# Substitutions in a minibinder against a MalT-like TPR protein

The target was a MalT-like TPR region domain-containing protein from Streptosporangiaceae, possibly a single domain of it. Its site was a largely hydrophobic surface of helices and adjoining loops, with several charged side chains.

Target sequence: MLTAQQDFFEAETLLQDCLKVCNERGELWLRSYARWILSIVQLNTNRTEDAVVSAREALRIKRHFHDVPGVLLVLETIARLSVAEGRVEQAAYLLGASEMNWKTFGLPQMGSPFLSQEYETSVKECVKVLGRERYRELHAEGAKLSLEDTIATALDEMELPEESPEG

Starting design, a helical minibinder of 65 residues: MSEEEKKLDEEYIKPAAKVIDLLAKLIGENFREYAESLADKASGNPDIKKAIEKAIKYYEEKKKK

In silico complex, binder last:
């Protein structure tokens, strides 16, 4: 597990330096990973709105490169952010889709203890708000989404019935 | 090494390597192997490959401390 003080202060400086260079050079691949980590730093330093912007930027770039493991890592961060925003139905959908897609790769969260813990935290918080039965229902529906539809949902480019204003 | 290559190393490769090293610390050994494979296949960008290689060296050297 990362310590909040040491890793976040050093990480943010390194990330900002890298992003400046990536932007100046038009380099997108590393920029997407830097934006994703920046979102984690921002979430863990109570800057949720900034974190959402950073994570979505990373996801848009990774969609372009078809970096599937990278997409799944960002989607799980967006699920965590969705919980922080009170959008727990969306989070449950994203977690279901992510779990299904990891089956293709066979190593959820790429085996990272930190990212696996973040994933489990998202699950527990969703279950706390929705109840286990409703969570399983939404999770199963998310597992049916194509990866493309999952990305569109995470970017608010596609609306799911459970998030309709009538709802 | 030409002056242009030295400038690229200082202005891009080293900052990039530091972020890749951070990614390796966050995700672990599986990311390092994944990043090497992805850089060879998906990006085709020699600057990224150099950055990954340098980050691996920094990571291994820091583990000795």
């Amino acid at each position: 597990m990362l310590t909040a003080q040491q890793d976040f202060f050093e990480a943010e400086t390194l990330l900002q330096d890298c992003l400046k260079v990536c932007n100046e050079r038009g380099e997108l691949w590393l920029r997407s990973y830097a934006r994703w980590i920046l979102s984690i730093v921002q979430l863990n330093t109570n800057r949720t709105e900034d974190a959402v912007v950073s994570a979505r930027e990373a996801l848009r770039i990774k969609r372009h490169f078809h970096d599937v493991p990278g997409v799944l890592l960002v989607l799980e961060t967006i699920a965590r952010l969705s919980v922080a925003e009170g959008r727990v139905e969306q989070a449950a959908y994203l977690l279901g889709a992510s779990e299904m897609n990891w089956k293709t790769f066979g190593l959820p969260q790429m085996g990272s203890p930190f990212l696996s813990q973040e994933y489990e935290t998202s699950v527990k918080e969703c279950v706390k708000v929705l109840g286990r039965e409703r969570y399983r229902e939404l999770h199963a529906e998310g597992a049916k989404l194509s990866l493309e539809d999952t990305i569109a949902t995470a970017l608010d480019e596609m609306e799911l019935p459970e998030e309709s204003p009538e709802g | 090494m030409s002056e242009e290559e030295k400038k690229l190393d200082e202005e891009y490769i080293k900052p990039a390597a530091k972020v890749i090293d951070l990614l390796a610390k966050l995700i672990g050994e599986n990311f390092r192997e994944y990043a090497e494979s992805l850089a060879d296949k998906a990006s085709g960008n020699p600057d990224i490959k150099k950055a990954i290689e340098k980050a691996i060296k920094y990571y291994e050297e820091k583990k000795k401390k």

The binder's second helix laid Val19, Leu22, Leu23 and Leu26 across a patch that included target Leu15, Cys18, Tyr33, Trp36 and Ile37, while its third and fourth helices met target Trp29. All structures, and all verdicts on binding, came from computation rather than experiment. Each variant was built on and compared with the current lead, initially the starting design.

## Variant 1

Binder Leu23 and Leu26 were both changed to Phe. Each had touched target Trp36 and Ile37, with Leu23 also reaching target Tyr33 and Leu26 target Phe114. Predicted binding was greatly reduced, and the pair was discarded. The complex could not be modelled reliably. Two rigid rings may have crowded this patch, though neither could be blamed individually.

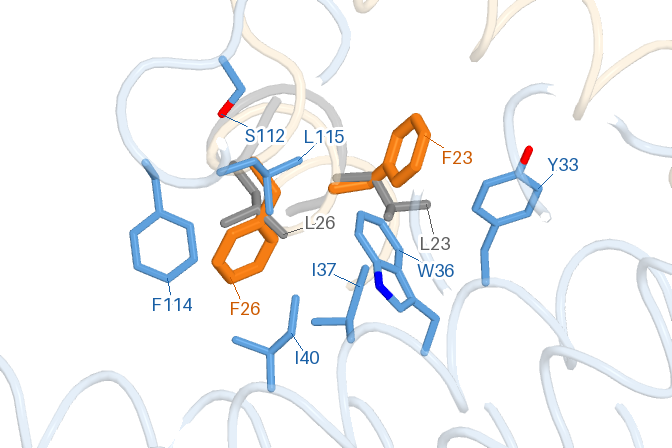
Leu23 to Phe and Leu26 to Phe near target Tyr33, Trp36 and Phe114, with old side chains gray, new ones orange and target residues blue. Only one of the repeated predictions is pictured each time, with dashes for its possible hydrogen bonds; only those that persist from model to model count as bonds in the text.

## Variant 2

Glu11 to Ala shortened a second-helix residue that only grazed target Val21. Predicted binding was unchanged, so the current lead stayed. Alanine grazed the same valine, suggesting that the glutamate contributed little in this design.

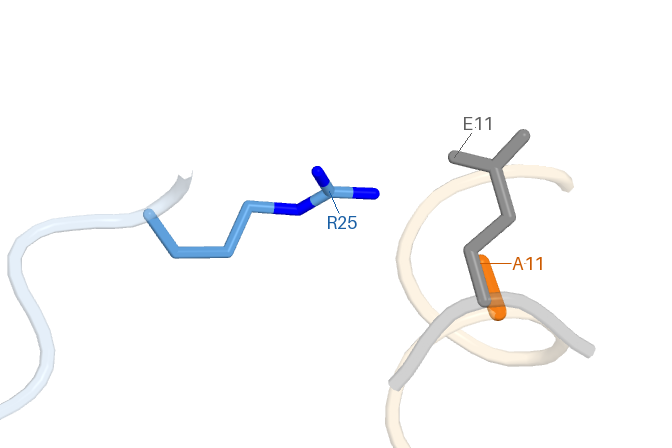
Glu11 to Ala, shown with target Arg25.

## Variant 3

Leu26 to Ile moved the branch point of a binder side chain lying against target Trp36, Ile37 and Phe114. The variant scored level with the current lead and was not kept. Isoleucine exchanged target Trp36 for Leu2 and Leu115 and preserved the backbone hydrogen bond to target Ser112, apparently an even trade.

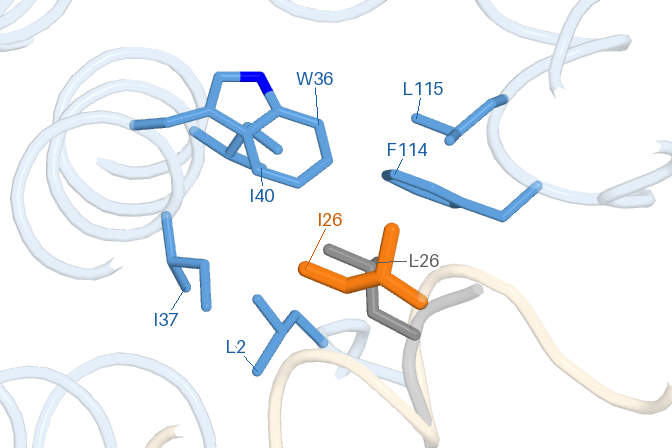
Leu26 to Ile among target Leu2, Trp36, Phe114 and Leu115.

## Variant 4

Tyr12 to Asn replaced a second-helix ring that rested on target Val21, Arg25 and Glu27. Expected affinity stayed about the same, and tyrosine remained. Asparagine made no lasting contact, while binder Pro15 picked up target Val21. The ring was probably worth less than its contacts suggested.

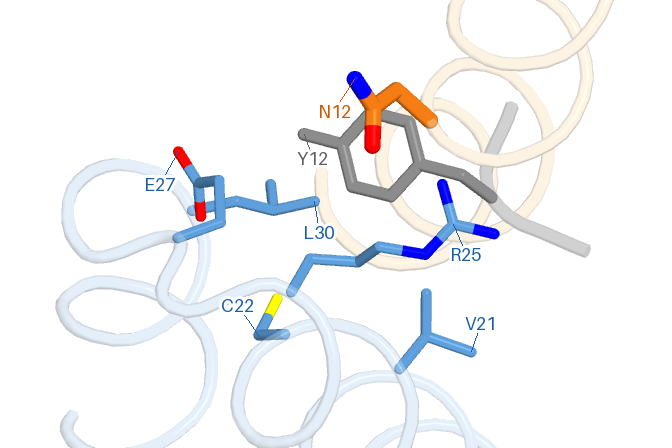
Tyr12 to Asn beside target Val21, Arg25 and Glu27.

## Variant 5

Val19 to Ile added a carbon midway along the second helix, where valine met target Leu15 and Cys18. This was predicted to neither strengthen nor weaken binding, and was not adopted. Isoleucine additionally reached target Leu30 and Ala34, so a wider hydrophobic footprint did not by itself bring a gain.

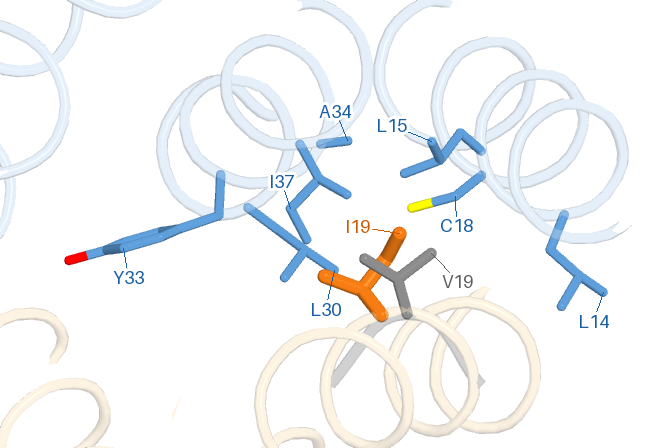
Val19 to Ile facing target Leu15, Cys18, Leu30 and Ala34.

## Variant 6

Leu8 to Gln, Pro15 to Met and Leu26 to Met came together. Binder Leu8, in a loop, had skimmed target Arg25, Pro15 had touched target Cys18, and Leu26 had occupied the patch around target Trp36. Predicted binding was unchanged, as was the current lead. Binder Met15 spread to target Leu14 and Asp17, Met26 reproduced leucine's contacts, and Gln8 stayed marginal. Binder Asp9 gained a salt bridge to target Arg25, without evident net benefit.

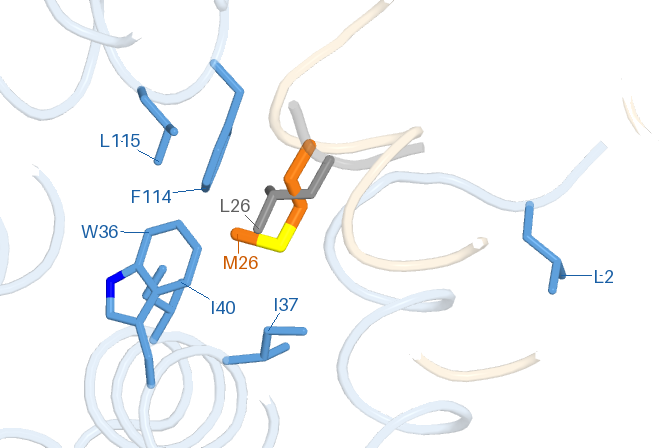
Leu26 to Met near target Trp36, Ile37 and Phe114.

## Variant 7

Ile27 to Phe was paired with Phe31 to Leu. On the second helix, Ile27 had contacted target Met110; on the third, Phe31 had no regular target partner. The variant was expected to be a weaker binder and was dropped. No dependable model of the complex emerged. Phe31 may have supported the binder's own fold, but this variant could not separate the two effects.

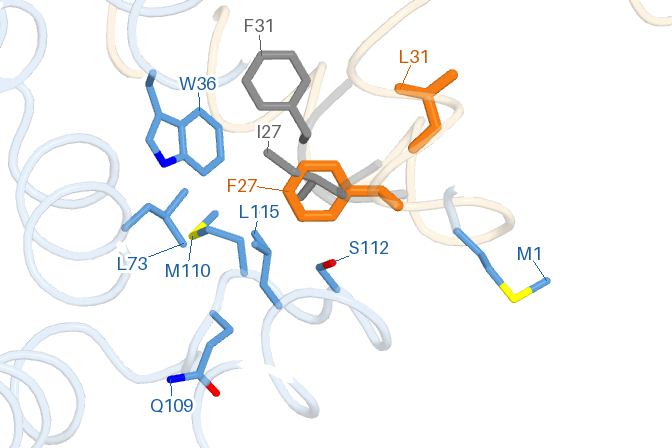
Ile27 to Phe and Phe31 to Leu, with target Trp36, Leu73 and Met110.

## Variant 8

The substitutions were Leu22 to Val, Asn30 to Leu and Tyr34 to Gln. Binder Leu22 had met target Ala11, Leu15 and Ile37. Asn30, in a binder loop, had hydrogen-bonded to the backbone of target Met110, and third-helix Tyr34 had covered target Pro69 and Met110.

The variant scored far below the current lead and was rejected, with its placement on the target uncertain. Shrinking two hydrophobic contacts while removing a hydrogen bond plausibly cost too much at once.

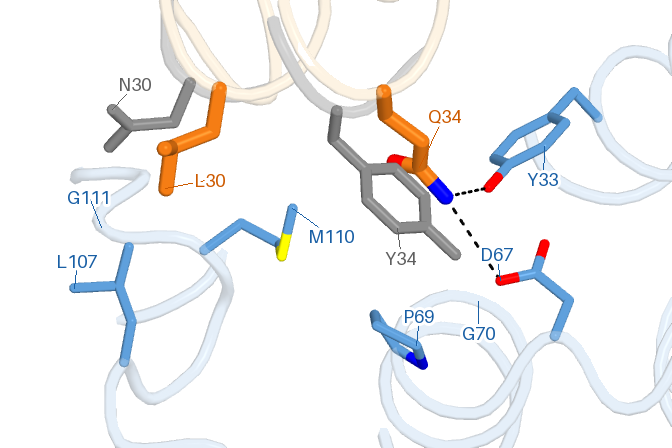
Asn30 to Leu and Tyr34 to Gln near target Pro69, Leu107 and Met110.

## Variant 9

Pro15 to Ala altered the second helix opposite target Cys18, and Ser37 to Val altered a third-helix position without a consistent contact. Predicted binding was improved, and this became the current lead.

Binder Ala15 touched target Cys18 and Val21, Val37 still lacked a partner, and binder Ser43 gained target Phe65. The improvement came despite binder Glu11 approaching the similarly charged target Glu24. Replacing proline restores a backbone NH and may have steadied the helix. However, variant 6 also removed it without benefit, so alanine's small size or the valine may have mattered.

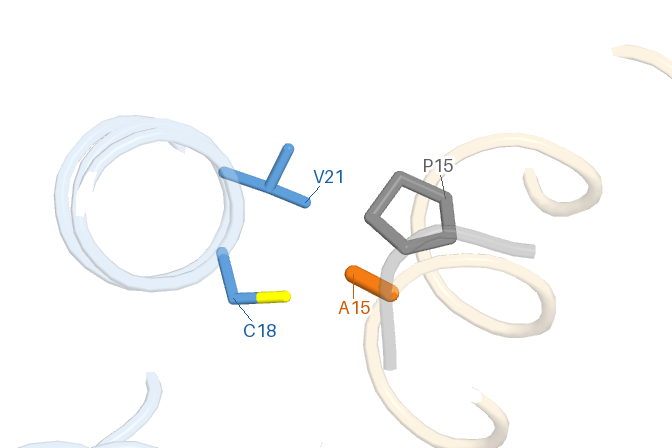
Pro15 to Ala opposite target Cys18 and Val21.

## Variant 10

Leu22 to Phe and Leu23 to Lys changed neighbouring binder residues, the first against target Ala11, Leu15 and Ile37, the second against target Tyr33, Trp36 and Ile37. The pair was predicted to weaken binding, and both leucines stayed.

Phenylalanine traded target Leu15 for Asp7, lysine lost target Ile37, and binder Asn30 and Tyr34 lost interactions with target Met110. Extra bulk, a charge in hydrophobic surroundings, or both probably disturbed the fit.

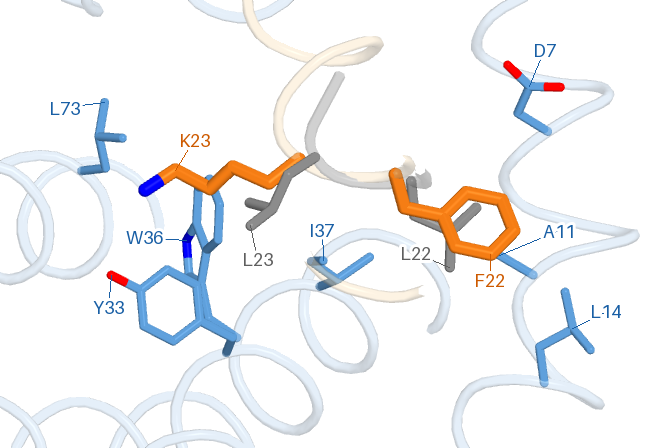
Leu22 to Phe and Leu23 to Lys against target Asp7, Tyr33, Trp36 and Ile37.

## Variant 11

Val19 to Trp and Ile48 to Tyr introduced two aromatics. Binder Val19 had by now been touching target Cys18, Leu30 and Tyr33, and fourth-helix Ile48 target Trp29. Expected affinity held steady, and neither was carried forward. Tyrosine kept target Trp29 and hydrogen-bonded to target Glu27, while tryptophan lost target Cys18. Elsewhere, new salt bridges may have offset lost hydrophobic contacts.

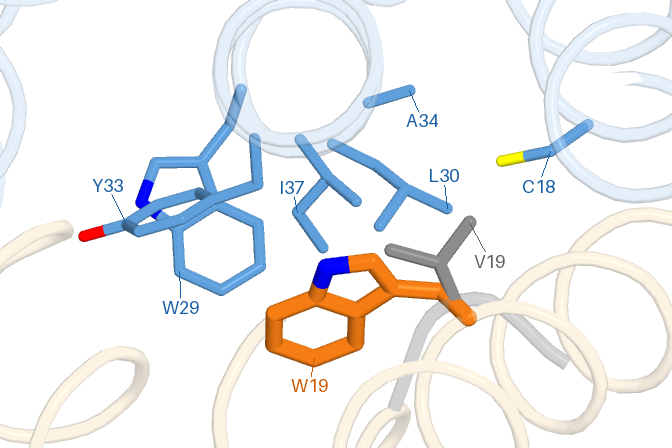
Val19 to Trp beside target Cys18, Leu30 and Tyr33.

## Variant 12

Glu11 to Tyr accompanied Leu26 to Pro. In the current lead, binder Glu11 formed a salt bridge with target Arg25, and Leu26 nestled among target Trp36, Ile37, Ile40 and Phe114. Predicted binding fell sharply, and the variant was set aside. No trustworthy bound arrangement was found. Proline likely distorted the second helix near its hydrogen bond to target Ser112, although losing the salt bridge may have contributed.

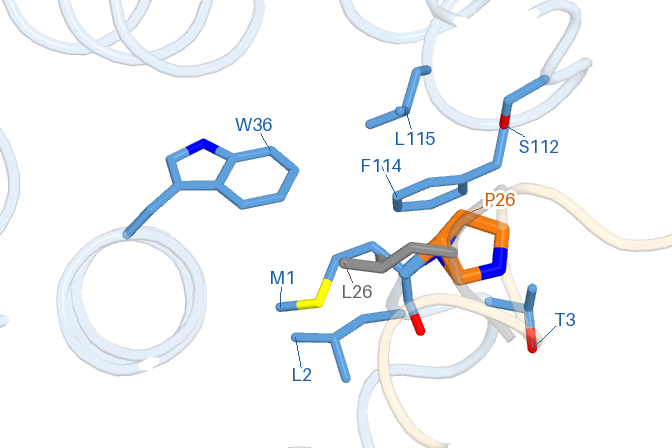
Leu26 to Pro near target Trp36, Ser112 and Phe114.

## Variant 13

Leu8 to Tyr changed the binder loop residue that brushed target Arg25. This single substitution was expected to enhance affinity and entered the current lead. Tyrosine lay against target Glu27, as did binder Lys7, and binder Asp9 paired with target Arg25. That salt bridge had also appeared with glutamine here, without a gain, so the ring's own contact seemed the likelier explanation.

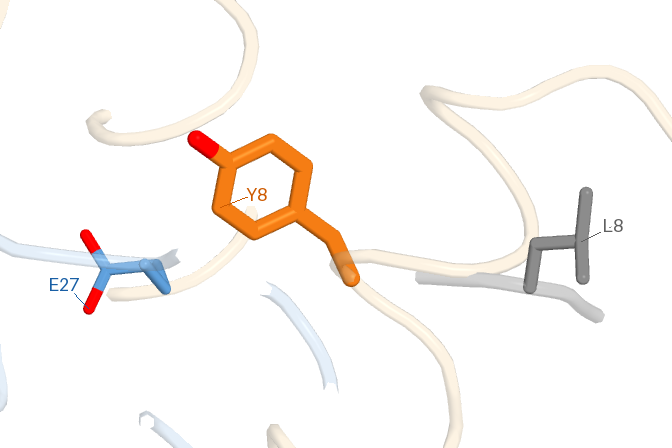
Leu8 to Tyr beside target Glu27, with the old binder superimposed on the new pose.

## Variant 14

Ile27 to Phe was now made alone, at a binder position only lightly touching the target loop from Met110 to Pro113. Predicted binding was unchanged, and isoleucine stayed. The ring reached target Trp36, Leu73, Met110, Ser112 and Leu115; these contacts did not explain the lack of gain. Its tolerance here pointed to Phe31 to Leu, or the combination, as the trouble in variant 7, though the background differed.

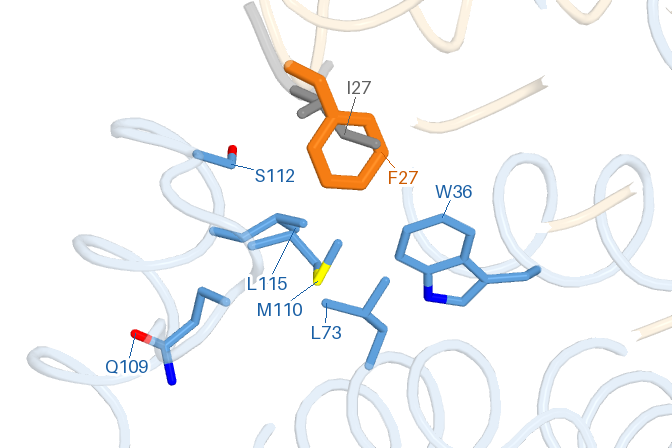
Ile27 to Phe among target Trp36, Leu73, Met110 and Leu115.

## Variant 15

Leu26 to Ile was combined with Ala42 to Leu. Binder Leu26 had contacted target Trp36, Ile40, Phe114 and Leu115, while third-helix Ala42 scarcely reached target Trp29. The variant scored above the current lead and replaced it.

The new leucine settled against target Trp29, and isoleucine exchanged target Ile40 for Leu2 and Ile37. Since Leu26 to Ile had been neutral earlier, better coverage of the tryptophan was an attractive explanation, but Ala42 to Leu was never tested alone.

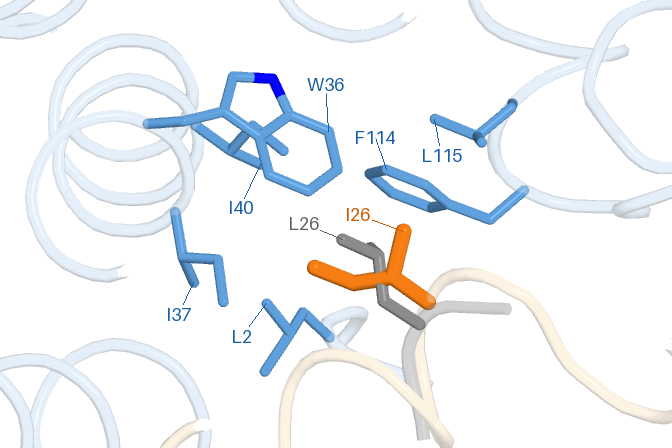
Leu26 to Ile surrounded by target Leu2, Trp36, Ile37 and Phe114.

## Variant 16

This variant carried Tyr12 to Thr, Lys18 to Arg and Lys41 to Asn. Binder Tyr12 had lain across target Val21, Arg25 and Leu30 and hydrogen-bonded to target Glu27. Lys18 had touched target Leu14, and third-helix Lys41 had skirted target His66 and Pro69. It was expected to be a stronger binder, and all three were retained.

Threonine hydrogen-bonded to target Arg25 and asparagine to the backbone of target His66, while arginine kept the leucine contact. Binder Lys7 and Tyr8 gained hydrogen bonds to the target's Gly26 backbone and Glu27, respectively. This polar network probably helped, though no single substitution could be credited.

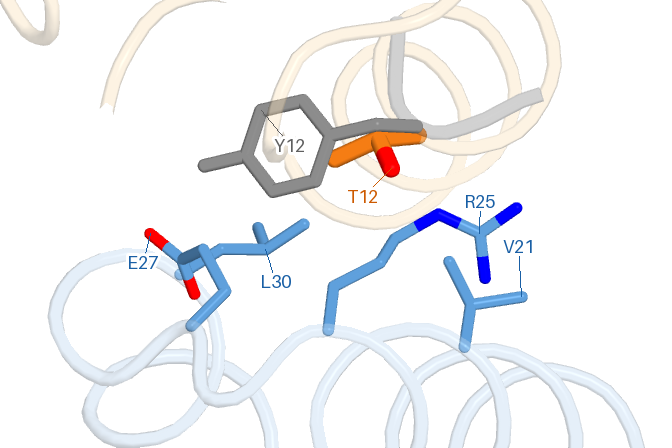
Tyr12 to Thr near target Val21, Arg25 and Glu27.

## Variant 17

Leu38 to Val shortened a third-helix side chain resting on target Trp29. Predicted affinity was much the same, so leucine remained. Valine still reached the tryptophan, which may have sufficed. Binder Asn41 lost its hydrogen bond to target His66, suggesting that this bond was dispensable.

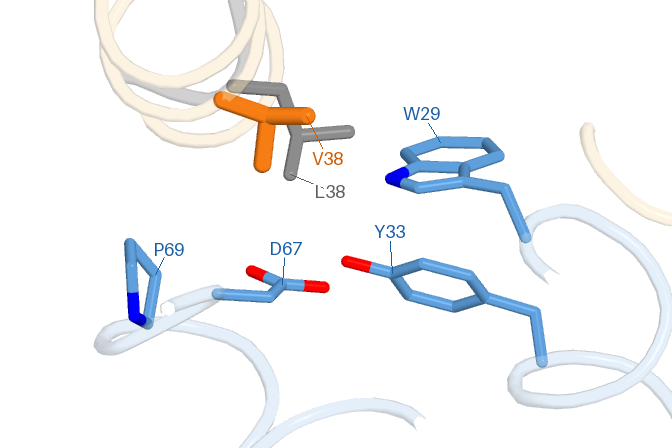
Leu38 to Val beside target Trp29 and Tyr33.

## Variant 18

Lys7 to Ile, Val37 to Ile and Ile48 to Phe were made together. First-helix Lys7 had run along target Arg25, Gly26 and Glu27, hydrogen-bonding to the glycine backbone. Binder Val37 had come to touch target Pro69 and Phe105, and Ile48 target Trp29 and Phe65. The set was predicted to weaken binding greatly and was discarded.

Binder Ile7 kept only target Glu27, Phe48 lost target Trp29, and binder Ile37 retained valine's partners. The losses at positions 7 and 48 were the likelier causes, but their shares were unresolved.

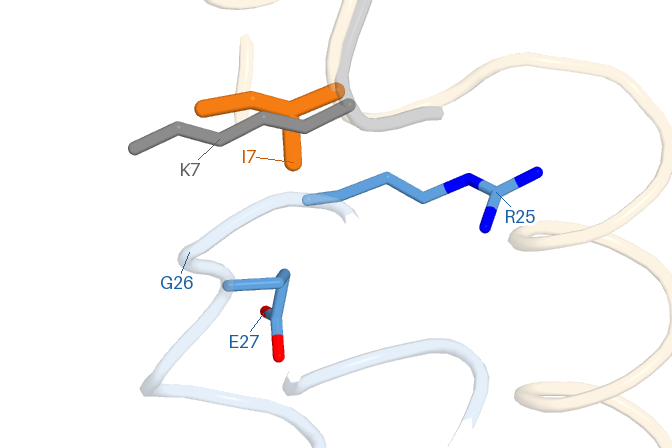
Lys7 to Ile alongside target Arg25, Gly26 and Glu27.

## Variant 19

Glu3 to Ala removed a first-helix charge that had no persistent target contact. Predicted binding was unchanged, and the current lead stood. Alanine also found no partner, as expected for a position outside the interface.

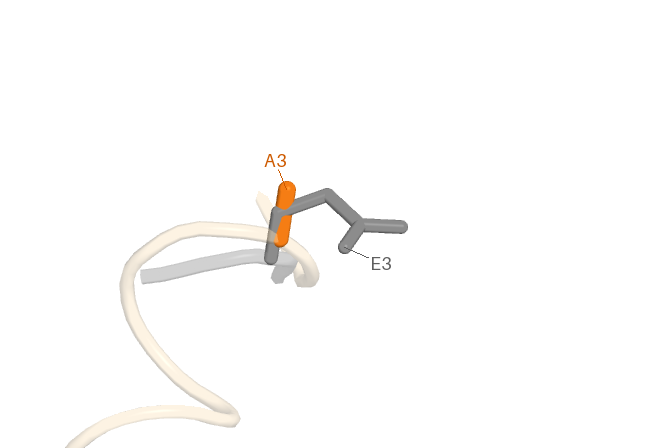
Glu3 to Ala, with no target residue near enough to draw.

## The final design and what the target wants

The best design was variant 16, which scored far above the start and gave a confidently modelled interface. It carried Leu8 to Tyr, Tyr12 to Thr, Pro15 to Ala, Lys18 to Arg, Leu26 to Ile, Ser37 to Val, Lys41 to Asn and Ala42 to Leu.

Final sequence: MSEEEKKYDEETIKAAARVIDLLAKIIGENFREYAEVLADNLSGNPDIKKAIEKAIKYYEEKKKK

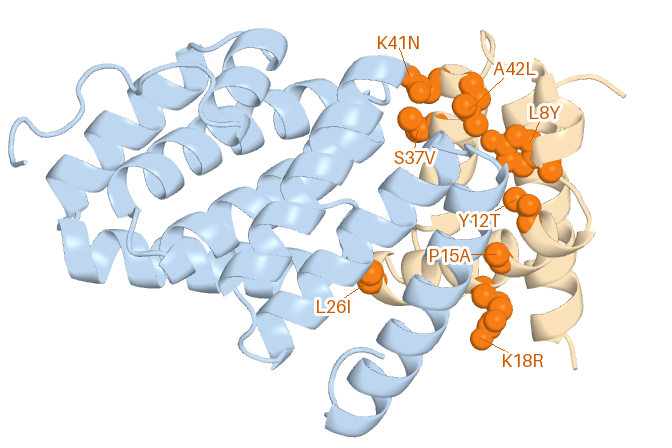
The final complex, with the target pale blue, the binder pale orange and side chains differing from the start as orange spheres.

The predictions favored an aliphatic face on the binder's second helix, running from target Cys18 past Tyr33 and Trp36 to Phe114: Val or Ile at 19, Leu at 22 and 23, and Leu, Ile or Met at 26. Alanine at 15 belonged to a favorable pair. Beside this face, the best designs kept binder Asn30 and Tyr34 against the target's Met110 and Pro69 loops, and surrounded target Trp29 with aliphatic side chains at binder positions 38, 42, 48 and 52.

Around target Arg25, Gly26 and Glu27, the predictions favored partners able to form hydrogen bonds or salt bridges: binder Lys7, Tyr8, Asp9, Glu11 and Thr12. Of these, only Tyr8 had its benefit isolated.

Extra bulk at binder positions 19 or 27 brought no predicted gain. The changes to avoid were all inferred from combined substitutions: aromatics or a charge at 22 and 23, Phe or Pro at 26, replacement of Phe31, and substitutions that gave up the contacts of binder Lys7, Asn30 and Tyr34 or the hold of position 48 on target Trp29.